User: The target is a bacterial carrier domain-containing protein: MKISADQIREIIYESINEINSFFNKDKQLGIKEETVLYGQDSRLDSLGLVNLIVEVEQRLTDKLNLNIDLTDEKALSQNQSPFLTVKSLCDYIYNHQNQQTPE

The starting nanobody, numbered sequentially like the target, is: EVQLQESGGGLVQAGGSLRLSCAASGSTSRIWEMGWYRQAPGKQREVVAVIILLVGIVYVDSVKGRFTISRDNAKNTVYLQMNSLKPEDTAVYYCNVIQIRRGVTQEWGKGTLVTVSS

Modelled complex:
């Protein structure tokens, strides 16, 4: 059974909402696909990014029974970082939800 | 549990150099971040230089070109070479490690004072 991009995006938004509760309003992330997660335009620091990633992983497991390691060093082999935006993270998870094809 | 041991702080004149080191010991797991923050009197703690898994090396703009972070993975030790020091670099420098274990944990060193006199 393939989990939809909409379901994955909802999980990412829930995770962002969770971490936003720890930040001042001026540092909170937007709940939209274009939101930059890390980089020169991001409001997240390093601790914020890793907390988000871990929260997303946990929620994917808990709510969707999807086990994916988003901190696996294989993510570094991508031409483009999966952590650039909400959209890129969602696309990465959607395309790797049943990791089975070696590159 | 991780314990951090910093060394290398001290008093130096402007234009001088210092090298800080921080060794992580104890129970370590996947390290997300290791590096240096600083806190000047009356200011909030700020990042100076960190090495972040999946991201790389990050410096605060005010130290770029003057400070260099490096890491010896075999020793779980991070170094900060500080050149062309300025009085505004005066602060307590803290080693920081963020690990992914059964969640995210962050540990701080006790700090080492760097004083740059004019």
């Amino acid at each position: 059974m393939k989990i939809s991009a909409d379901q994955i995006r909802e999980i990412i938004y829930e995770s962002i909402n969770e971490i936003n509760s720890f930040f001042n309003k001026d540092k909170q992330l937007g709940i939209k696909e274009e939101t930059v997660l890390y980089g020169q335009d991001s409001r997240l620091d390093s601790l914020g990014l890793v907390n988000l990633i871990v929260e997303v992983e946990q929620r994917l497991t808990d709510k969707l029974n999807l086990n994916i390691d988003l901190t696996d060093e294989k993510a570094l082999s991508q031409n483009q970082s999966p952590f650039l935006t909400v959209k890129s993270l969602c696309d990465y998870i959607y395309n790797h939800q049943n990791q089975q094809t070696p590159e | 549990e991780v314990q951090l041991q910093e060394s290398g702080g001290g008093l130096v004149q402007a234009g001088g150099s210092l090298r800080l080191s921080c060794a992580a010991s104890g129970s370590t797991s996947r390290i997300w971040e290791m590096g240096w923050y600083r806190q000047a009197p009356g200011k909030q703690r700020e990042v100076v230089a960190v090495i972040i898994l999946l991201v790389g090396i990050v410096y605060v703009d005010s130290v770029k070109g003057r400070f260099t972070i490096s890491r010896d993975n075999a020793k779980n030790t991070v170094y900060l070479q500080m050149n062309s020091l300025k009085p505004e670099d005066t602060a307590v420098y803290y080693c920081n490690v963020i690990q992914i274990r059964r969640g995210v944990t962050q540990e701080w060193g006790k700090g080492t004072l760097v004083t740059v006199s004019s």

All structures and binding outcomes here come from computational prediction, not measurement.

The first step puts proline in place of the binder's Leu53, a CDR2 residue that only grazes the target's Thr71 and Glu73. What happens?

Advisor: Predicted affinity is essentially unchanged, so the starting design remains the current lead. Pro53 brushes the target's Leu76, and the binder's Ile52 loses contact with Ser46. The leucine probably contributes little.

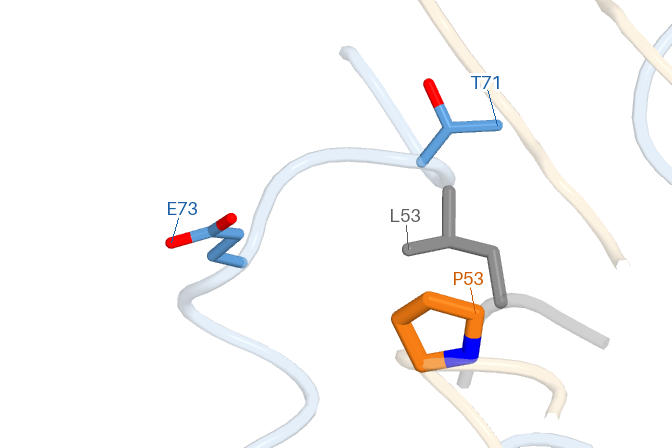
Proline in place of Leu53 near Thr71 and Glu73, with the old side chain gray, the new one orange and target residues blue. Dashes in these pictures mark polar contacts in a single prediction; some don't hold up in repeat predictions, and the text doesn't count them.

User: In CDR2, Leu54 packs against the target's Thr71, Leu76 and Phe83, and Val55 against Tyr38. What about isoleucine in place of Leu54 and glycine in place of Val55?

Advisor: The pair is computed to be neutral and is not kept. Ile54 touches Tyr38, Leu76 and Phe83, while Gly55 hydrogen-bonds to Tyr38 through its backbone. These contacts may offset the missing valine side chain.

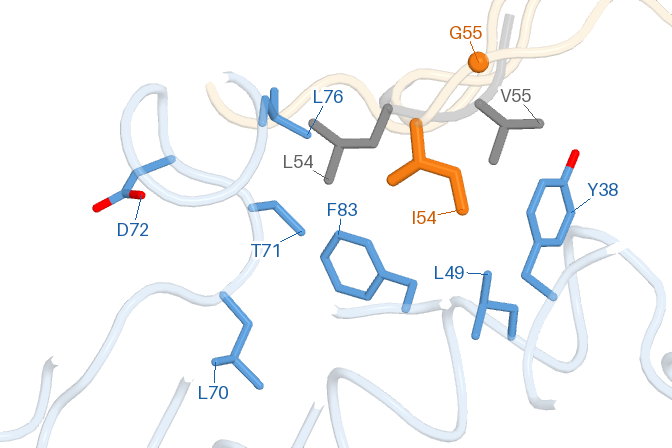
Isoleucine in place of Leu54 and glycine in place of Val55, with Tyr38, Thr71, Leu76 and Phe83.

User: Arg30 in CDR1 forms a salt bridge with the target's Asp69, and both hydrogen-bonds to and packs against Thr71. What about glutamine in place of Arg30, with lysine in place of Val55, which rests on Tyr38?

Advisor: Predicted affinity decreases sharply, and no reliable binding pose emerges. Glutamine cannot form the salt bridge, and lysine brings charge to a nonpolar contact. Either could be responsible.

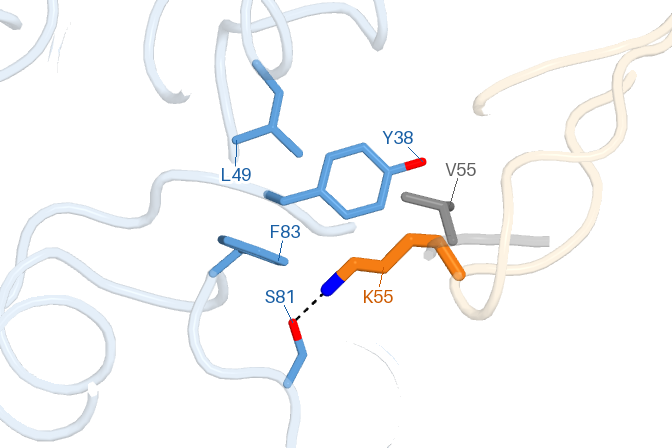
Lysine in place of Val55, with Tyr38, Leu49, Ser81 and Phe83.

User: And isoleucine alone in place of Val55, against the same Tyr38?

Advisor: Predicted affinity increases, making this the current lead. Ile55 still packs on Tyr38. Its extra carbon may fill the space beside the aromatic ring better while preserving valine's branched shape.

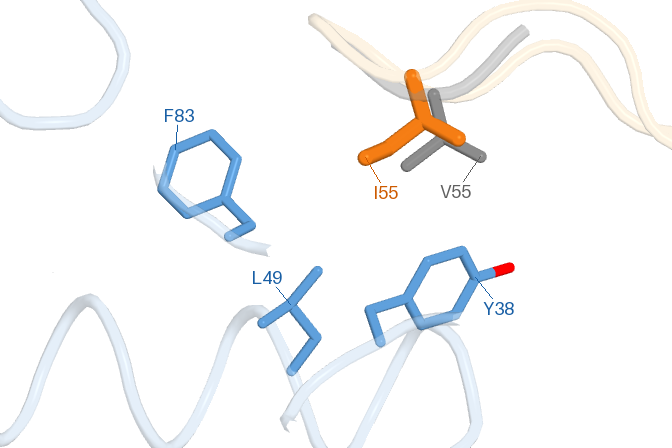
Isoleucine in place of Val55, with Tyr38, Leu49 and Phe83.

User: Ile52 in CDR2 now touches the target's Tyr38 and Ser46, and Ile100 in CDR3 touches Val50 and Thr71. What about glycine in place of Ile52 and serine in place of Ile100?

Advisor: This is computed to be unfavorable. Gly52 has no stable contact, Ser100 only grazes Val54, and the binder shifts. Its Arg30 trades the Thr71 hydrogen bond for a salt bridge with Glu57, and its Trp32 loses the hydrogen bonds to Ser46. The two isoleucines together likely help hold the pose.

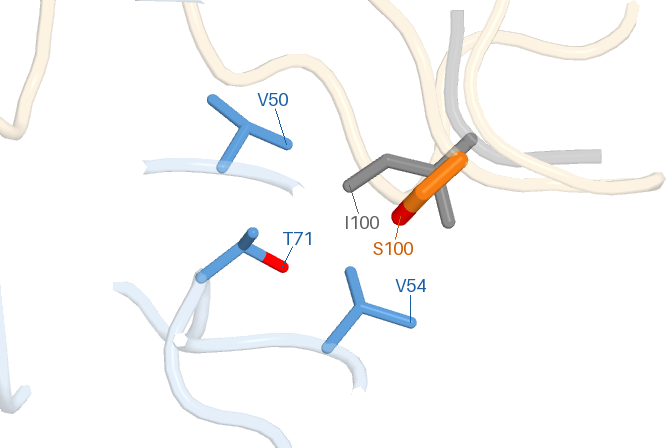
Serine in place of Ile100, with Val50, Val54 and Thr71.

User: In the current lead, Leu54 contacts the target's Thr71, Asp72, Ala75, Leu76 and Phe83. Suppose isoleucine goes in place of Leu54, and glycine in place of Ile100, which covers Val50 and Thr71?

Advisor: A large decrease in predicted affinity follows. Ile54 retains only Leu76, and Gly100 hardly reaches the target. Isoleucine at 54 is tolerated in the earlier pairing, so suspicion falls on the glycine, though this step does not isolate it.

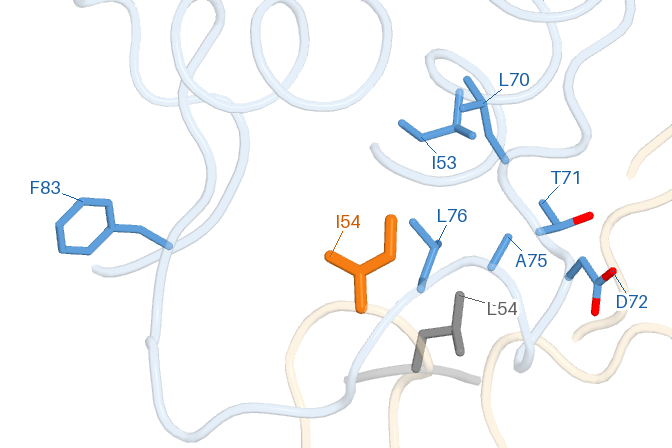
Isoleucine in place of Leu54, with Thr71, Asp72, Ala75, Leu76 and Phe83.

User: What about histidine in place of Arg30, currently hydrogen-bonded to the target's Thr71, and valine in place of Ile100, beside Val50 and Thr71?

Advisor: Predicted affinity stays about level, and the current lead stands. His30 makes no lasting contact, and Val100 keeps only Thr71. The binder's Leu53 gains packing on Thr71, Glu73 and Leu76, which may compensate.

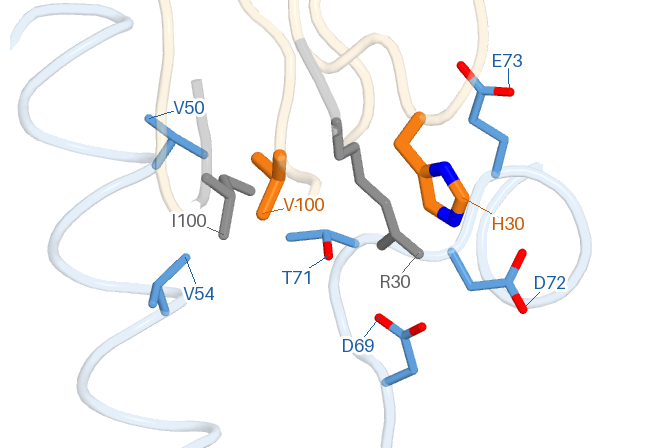
Histidine in place of Arg30 and valine in place of Ile100, with Val50, Asp69 and Thr71.

User: In CDR3, Ile98 packs on the target's Leu47, and Ile100 on Val50 and Thr71. How does tyrosine in place of Ile98 fare with proline in place of Ile100?

Advisor: The combination is computed to be strongly unfavorable, leaving no trustworthy pose. Tyrosine may crowd the helix carrying Leu47, or proline may distort CDR3. Their effects cannot be separated.

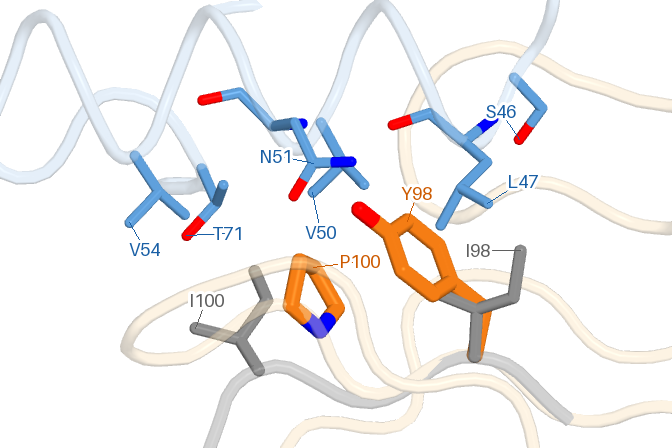
Tyrosine in place of Ile98 and proline in place of Ile100, laid onto the earlier pose beside Leu47, Val50 and Thr71.

User: Next is serine in place of Leu53, which grazes the target's Thr71, and methionine in place of Leu54, with its contacts from Thr71 to Phe83. What follows?

Advisor: Predicted affinity decreases. Yet Ser53 hydrogen-bonds to the Thr71 backbone and touches Glu73, while Met54 packs on Thr71, Pro82, Phe83 and Tyr92. These contacts do not explain the loss.

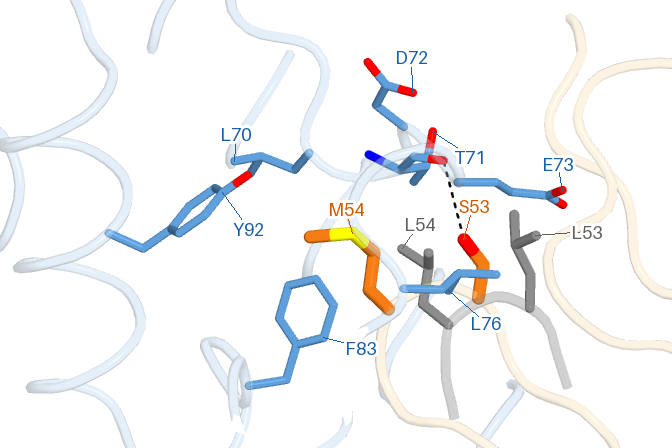
Serine in place of Leu53 and methionine in place of Leu54, with Thr71, Glu73, Phe83 and Tyr92.

User: With those same contacts at stake, what about proline in place of Leu53 and glycine in place of Leu54?

Advisor: The pair is computed to be favorable and becomes the current lead. Pro53 packs on the target's Leu76, and the Gly54 backbone hydrogen-bonds to Ser81. The binder's Trp32 now reaches Leu76 and Phe83, though it loses Ile53 of the target. Proline and glycine suit tight turns, so together they may reshape CDR2 and leave room for the tryptophan.

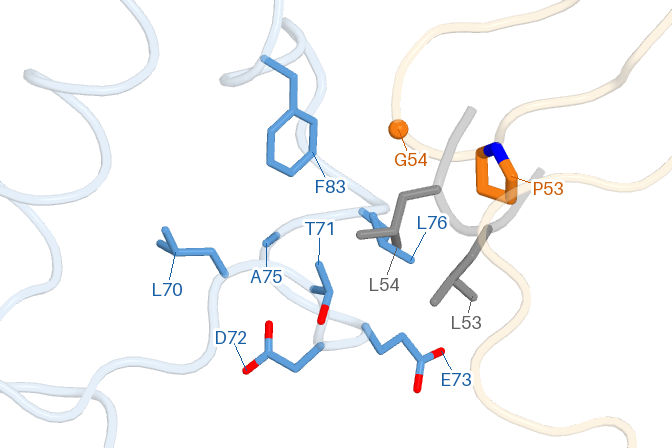
Proline in place of Leu53 and glycine in place of Leu54, with Thr71, Leu76 and Phe83.

User: Val58 in CDR2 rests against the target's Tyr38. What about aspartate in place of Val58, plus valine in place of Ile100, still on Val50 and Thr71?

Advisor: Predicted affinity increases, and both mutations enter the current lead. Asp58 packs on Tyr38 and hydrogen-bonds to it, while Val100 touches only Thr71. The binder's Ile55 exchanges Leu49 for Phe83 and Leu84. A carboxylate suits a tyrosine hydroxyl, but neither mutation can be credited alone.

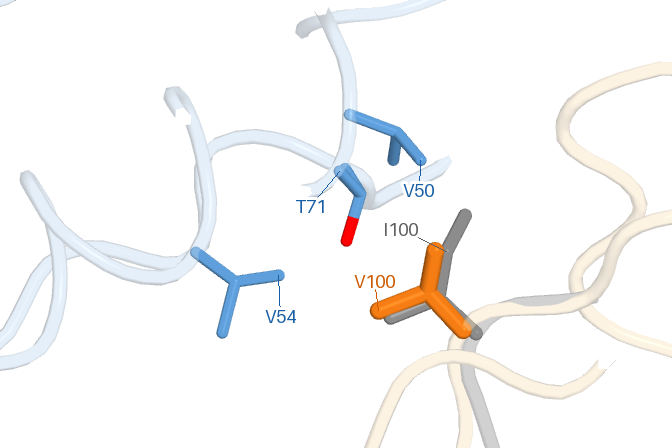
Valine in place of Ile100, with Val50, Val54 and Thr71.

User: Ile55 now sits against the target's Tyr38, Phe83 and Leu84. What does methionine in place of Ile55 do?

Advisor: It causes a steep decrease in predicted affinity. Met55 touches the same residues, so the contacts offer no explanation. Perhaps a flexible, unbranched chain fits less snugly.

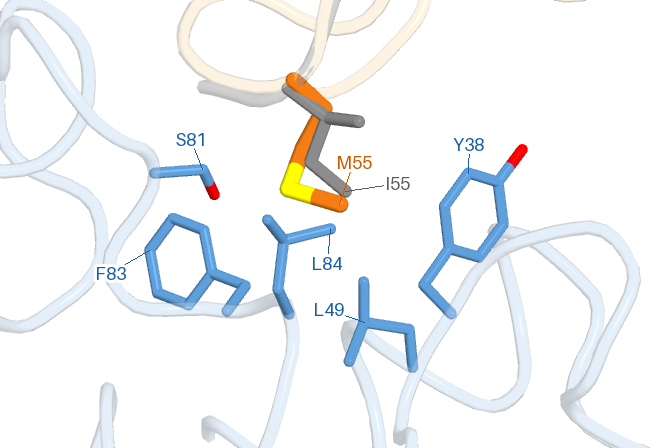
Methionine in place of Ile55, with Tyr38, Phe83 and Leu84.

User: In the current lead, Arg30 has a salt bridge to the target's Asp69 and a hydrogen bond to Thr71. What about lysine in place of Arg30?

Advisor: The mutation is computed to be unfavorable. Lys30 preserves both interactions and adds a hydrogen bond to the Thr71 backbone, while the binder's Ile52 loses Ser46. The cause is unclear, but keeping the charge is apparently not enough.

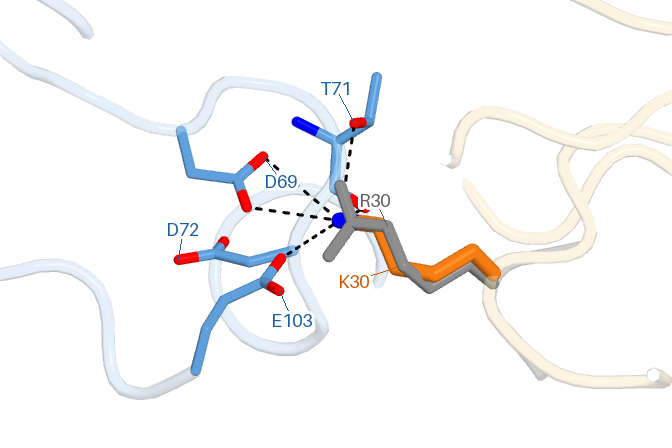
Lysine in place of Arg30, with Asp69, Thr71 and Asp72.

User: The binder's Val50 has no steady target contact, and its Gly54 hydrogen-bonds to the target's Ser81. How about proline in place of Val50 and lysine in place of Gly54?

Advisor: Predicted affinity decreases greatly. Pro50 grazes Tyr38, and Lys54 packs on Leu76 and Ser77 without the Ser81 bond. The binder's Trp32 loses its bonds to Ser46, and Ile55 loses Leu84. Either mutation could disturb how CDR2 sits.

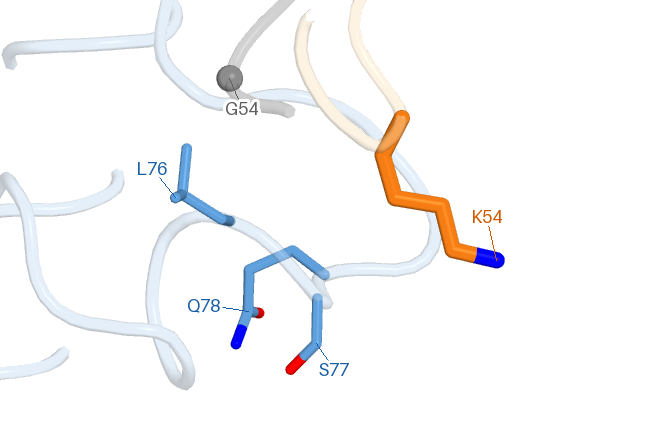
Lysine in place of Gly54, with the old binder laid onto the new pose beside Leu76, Ser77 and Gln78.

User: What about just alanine in place of Gly54, whose backbone bonds to the target's Ser81?

Advisor: That is computed to be highly unfavorable. Ala54 touches Leu76, but the Ser81 bond disappears, the binder's Trp32 loses Leu76, and Ile55 loses Leu84. Even a methyl group seems to upset this loop, possibly because it relies on a backbone shape that glycine adopts most easily.

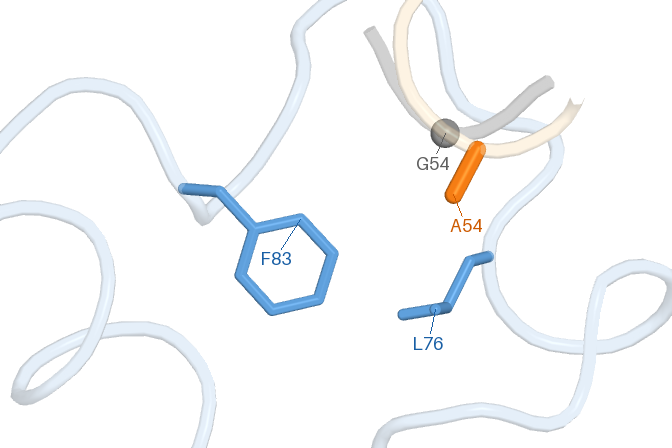
Alanine in place of Gly54, with Leu76 and Phe83.

User: And tryptophan in place of Gly54, at that same Ser81 contact?

Advisor: Again, predicted affinity decreases sharply. Trp54 packs on the target's Leu76 and Phe83, but the Ser81 bond and the contact between Ile55 and Leu84 are gone. Added hydrophobic surface apparently cannot make up for them.

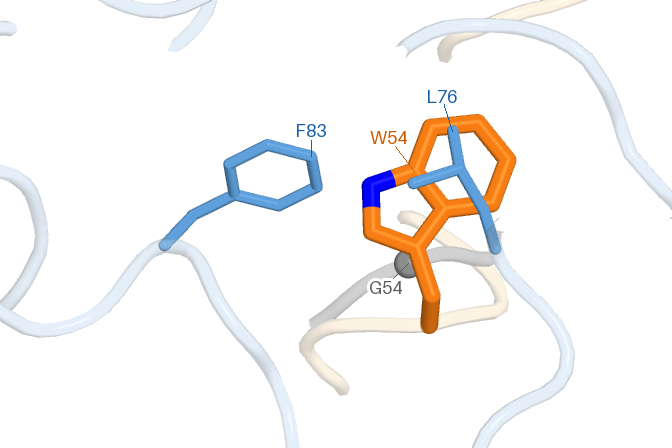
Tryptophan in place of Gly54, with Leu76 and Phe83.

User: What about tyrosine in place of Gly54, the partner of the target's Ser81, with isoleucine in place of Val100, which touches Thr71?

Advisor: Predicted affinity decreases, though less than with alanine or tryptophan. Tyr54 keeps the Ser81 bond, hydrogen-bonds to the Thr71 backbone and packs on Thr71, Ala75, Leu76 and Phe83. Ile100 regains Val50. However, the binder's Trp32 loses Thr71 and Leu76, and Ile55 loses Phe83, suggesting that the tyrosine competes with its neighbors.

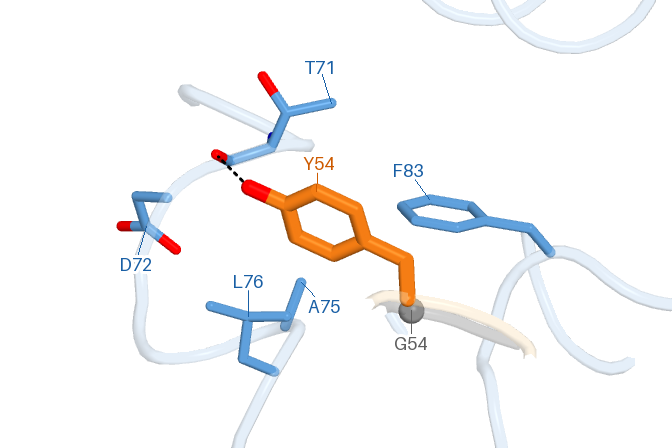
Tyrosine in place of Gly54, with Thr71, Ala75, Leu76 and Phe83.

User: Trp32 in CDR1 hydrogen-bonds to the target's Ser46 and packs on Leu49, Val50, Thr71, Leu76 and Phe83. What happens with leucine in place of Trp32?

Advisor: The mutation is computed to be severely unfavorable, and no dependable pose remains. Leucine lacks both the broad ring and its hydrogen-bond donor, so it probably cannot span this patch.

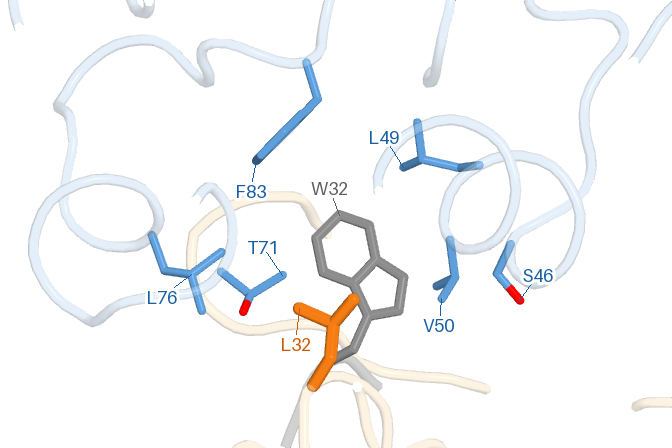
Leucine in place of Trp32, with Ser46, Leu49, Val50, Thr71, Leu76 and Phe83.

User: Which design is best overall, and what does this target want?

Advisor: The best is the current lead, carrying Pro53, Gly54, Ile55, Asp58 and Val100: EVQLQESGGGLVQAGGSLRLSCAASGSTSRIWEMGWYRQAPGKQREVVAVIIPGIGIDYVDSVKGRFTISRDNAKNTVYLQMNSLKPEDTAVYYCNVIQVRRGVTQEWGKGTLVTVSS

Its predicted affinity is far above that of the starting design, and its modelled interface is confident.

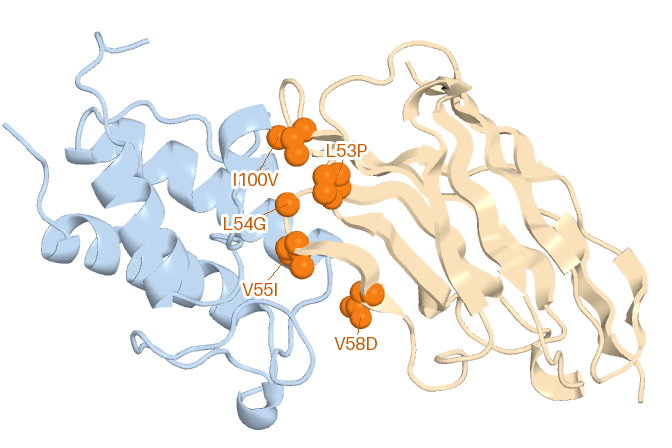
The whole final complex, with the target pale blue, the binder pale orange and side chains that differ from the start as orange spheres.

The predictions favor tryptophan at binder position 32, covering the target's largely hydrophobic patch and hydrogen-bonding to Ser46, which the binder's Glu33 also engages. At 30, they prefer arginine to lysine beside Asp69 and Thr71, although histidine is tolerated in one earlier pairing.

In CDR2, they favor Pro53 with Gly54, whose backbone bonds to Ser81, followed by a branched isoleucine at 55 against Tyr38, Phe83 and Leu84. Ile52 and Asp58 add packing and a hydrogen bond around Tyr38. In CDR3, branched nonpolar residues fit: Ile98 on Leu47, Val100 on Thr71, and Val104 on the target's Val50 and Val54.

They argue against leucine at 32, methionine at 55 and a side chain at 54 once Pro53 is present. Serine, glycine and proline at 100 also fare poorly, though only in paired mutations. Extra contacts alone do not ensure higher predicted affinity, especially when they displace those of Trp32 or Ile55.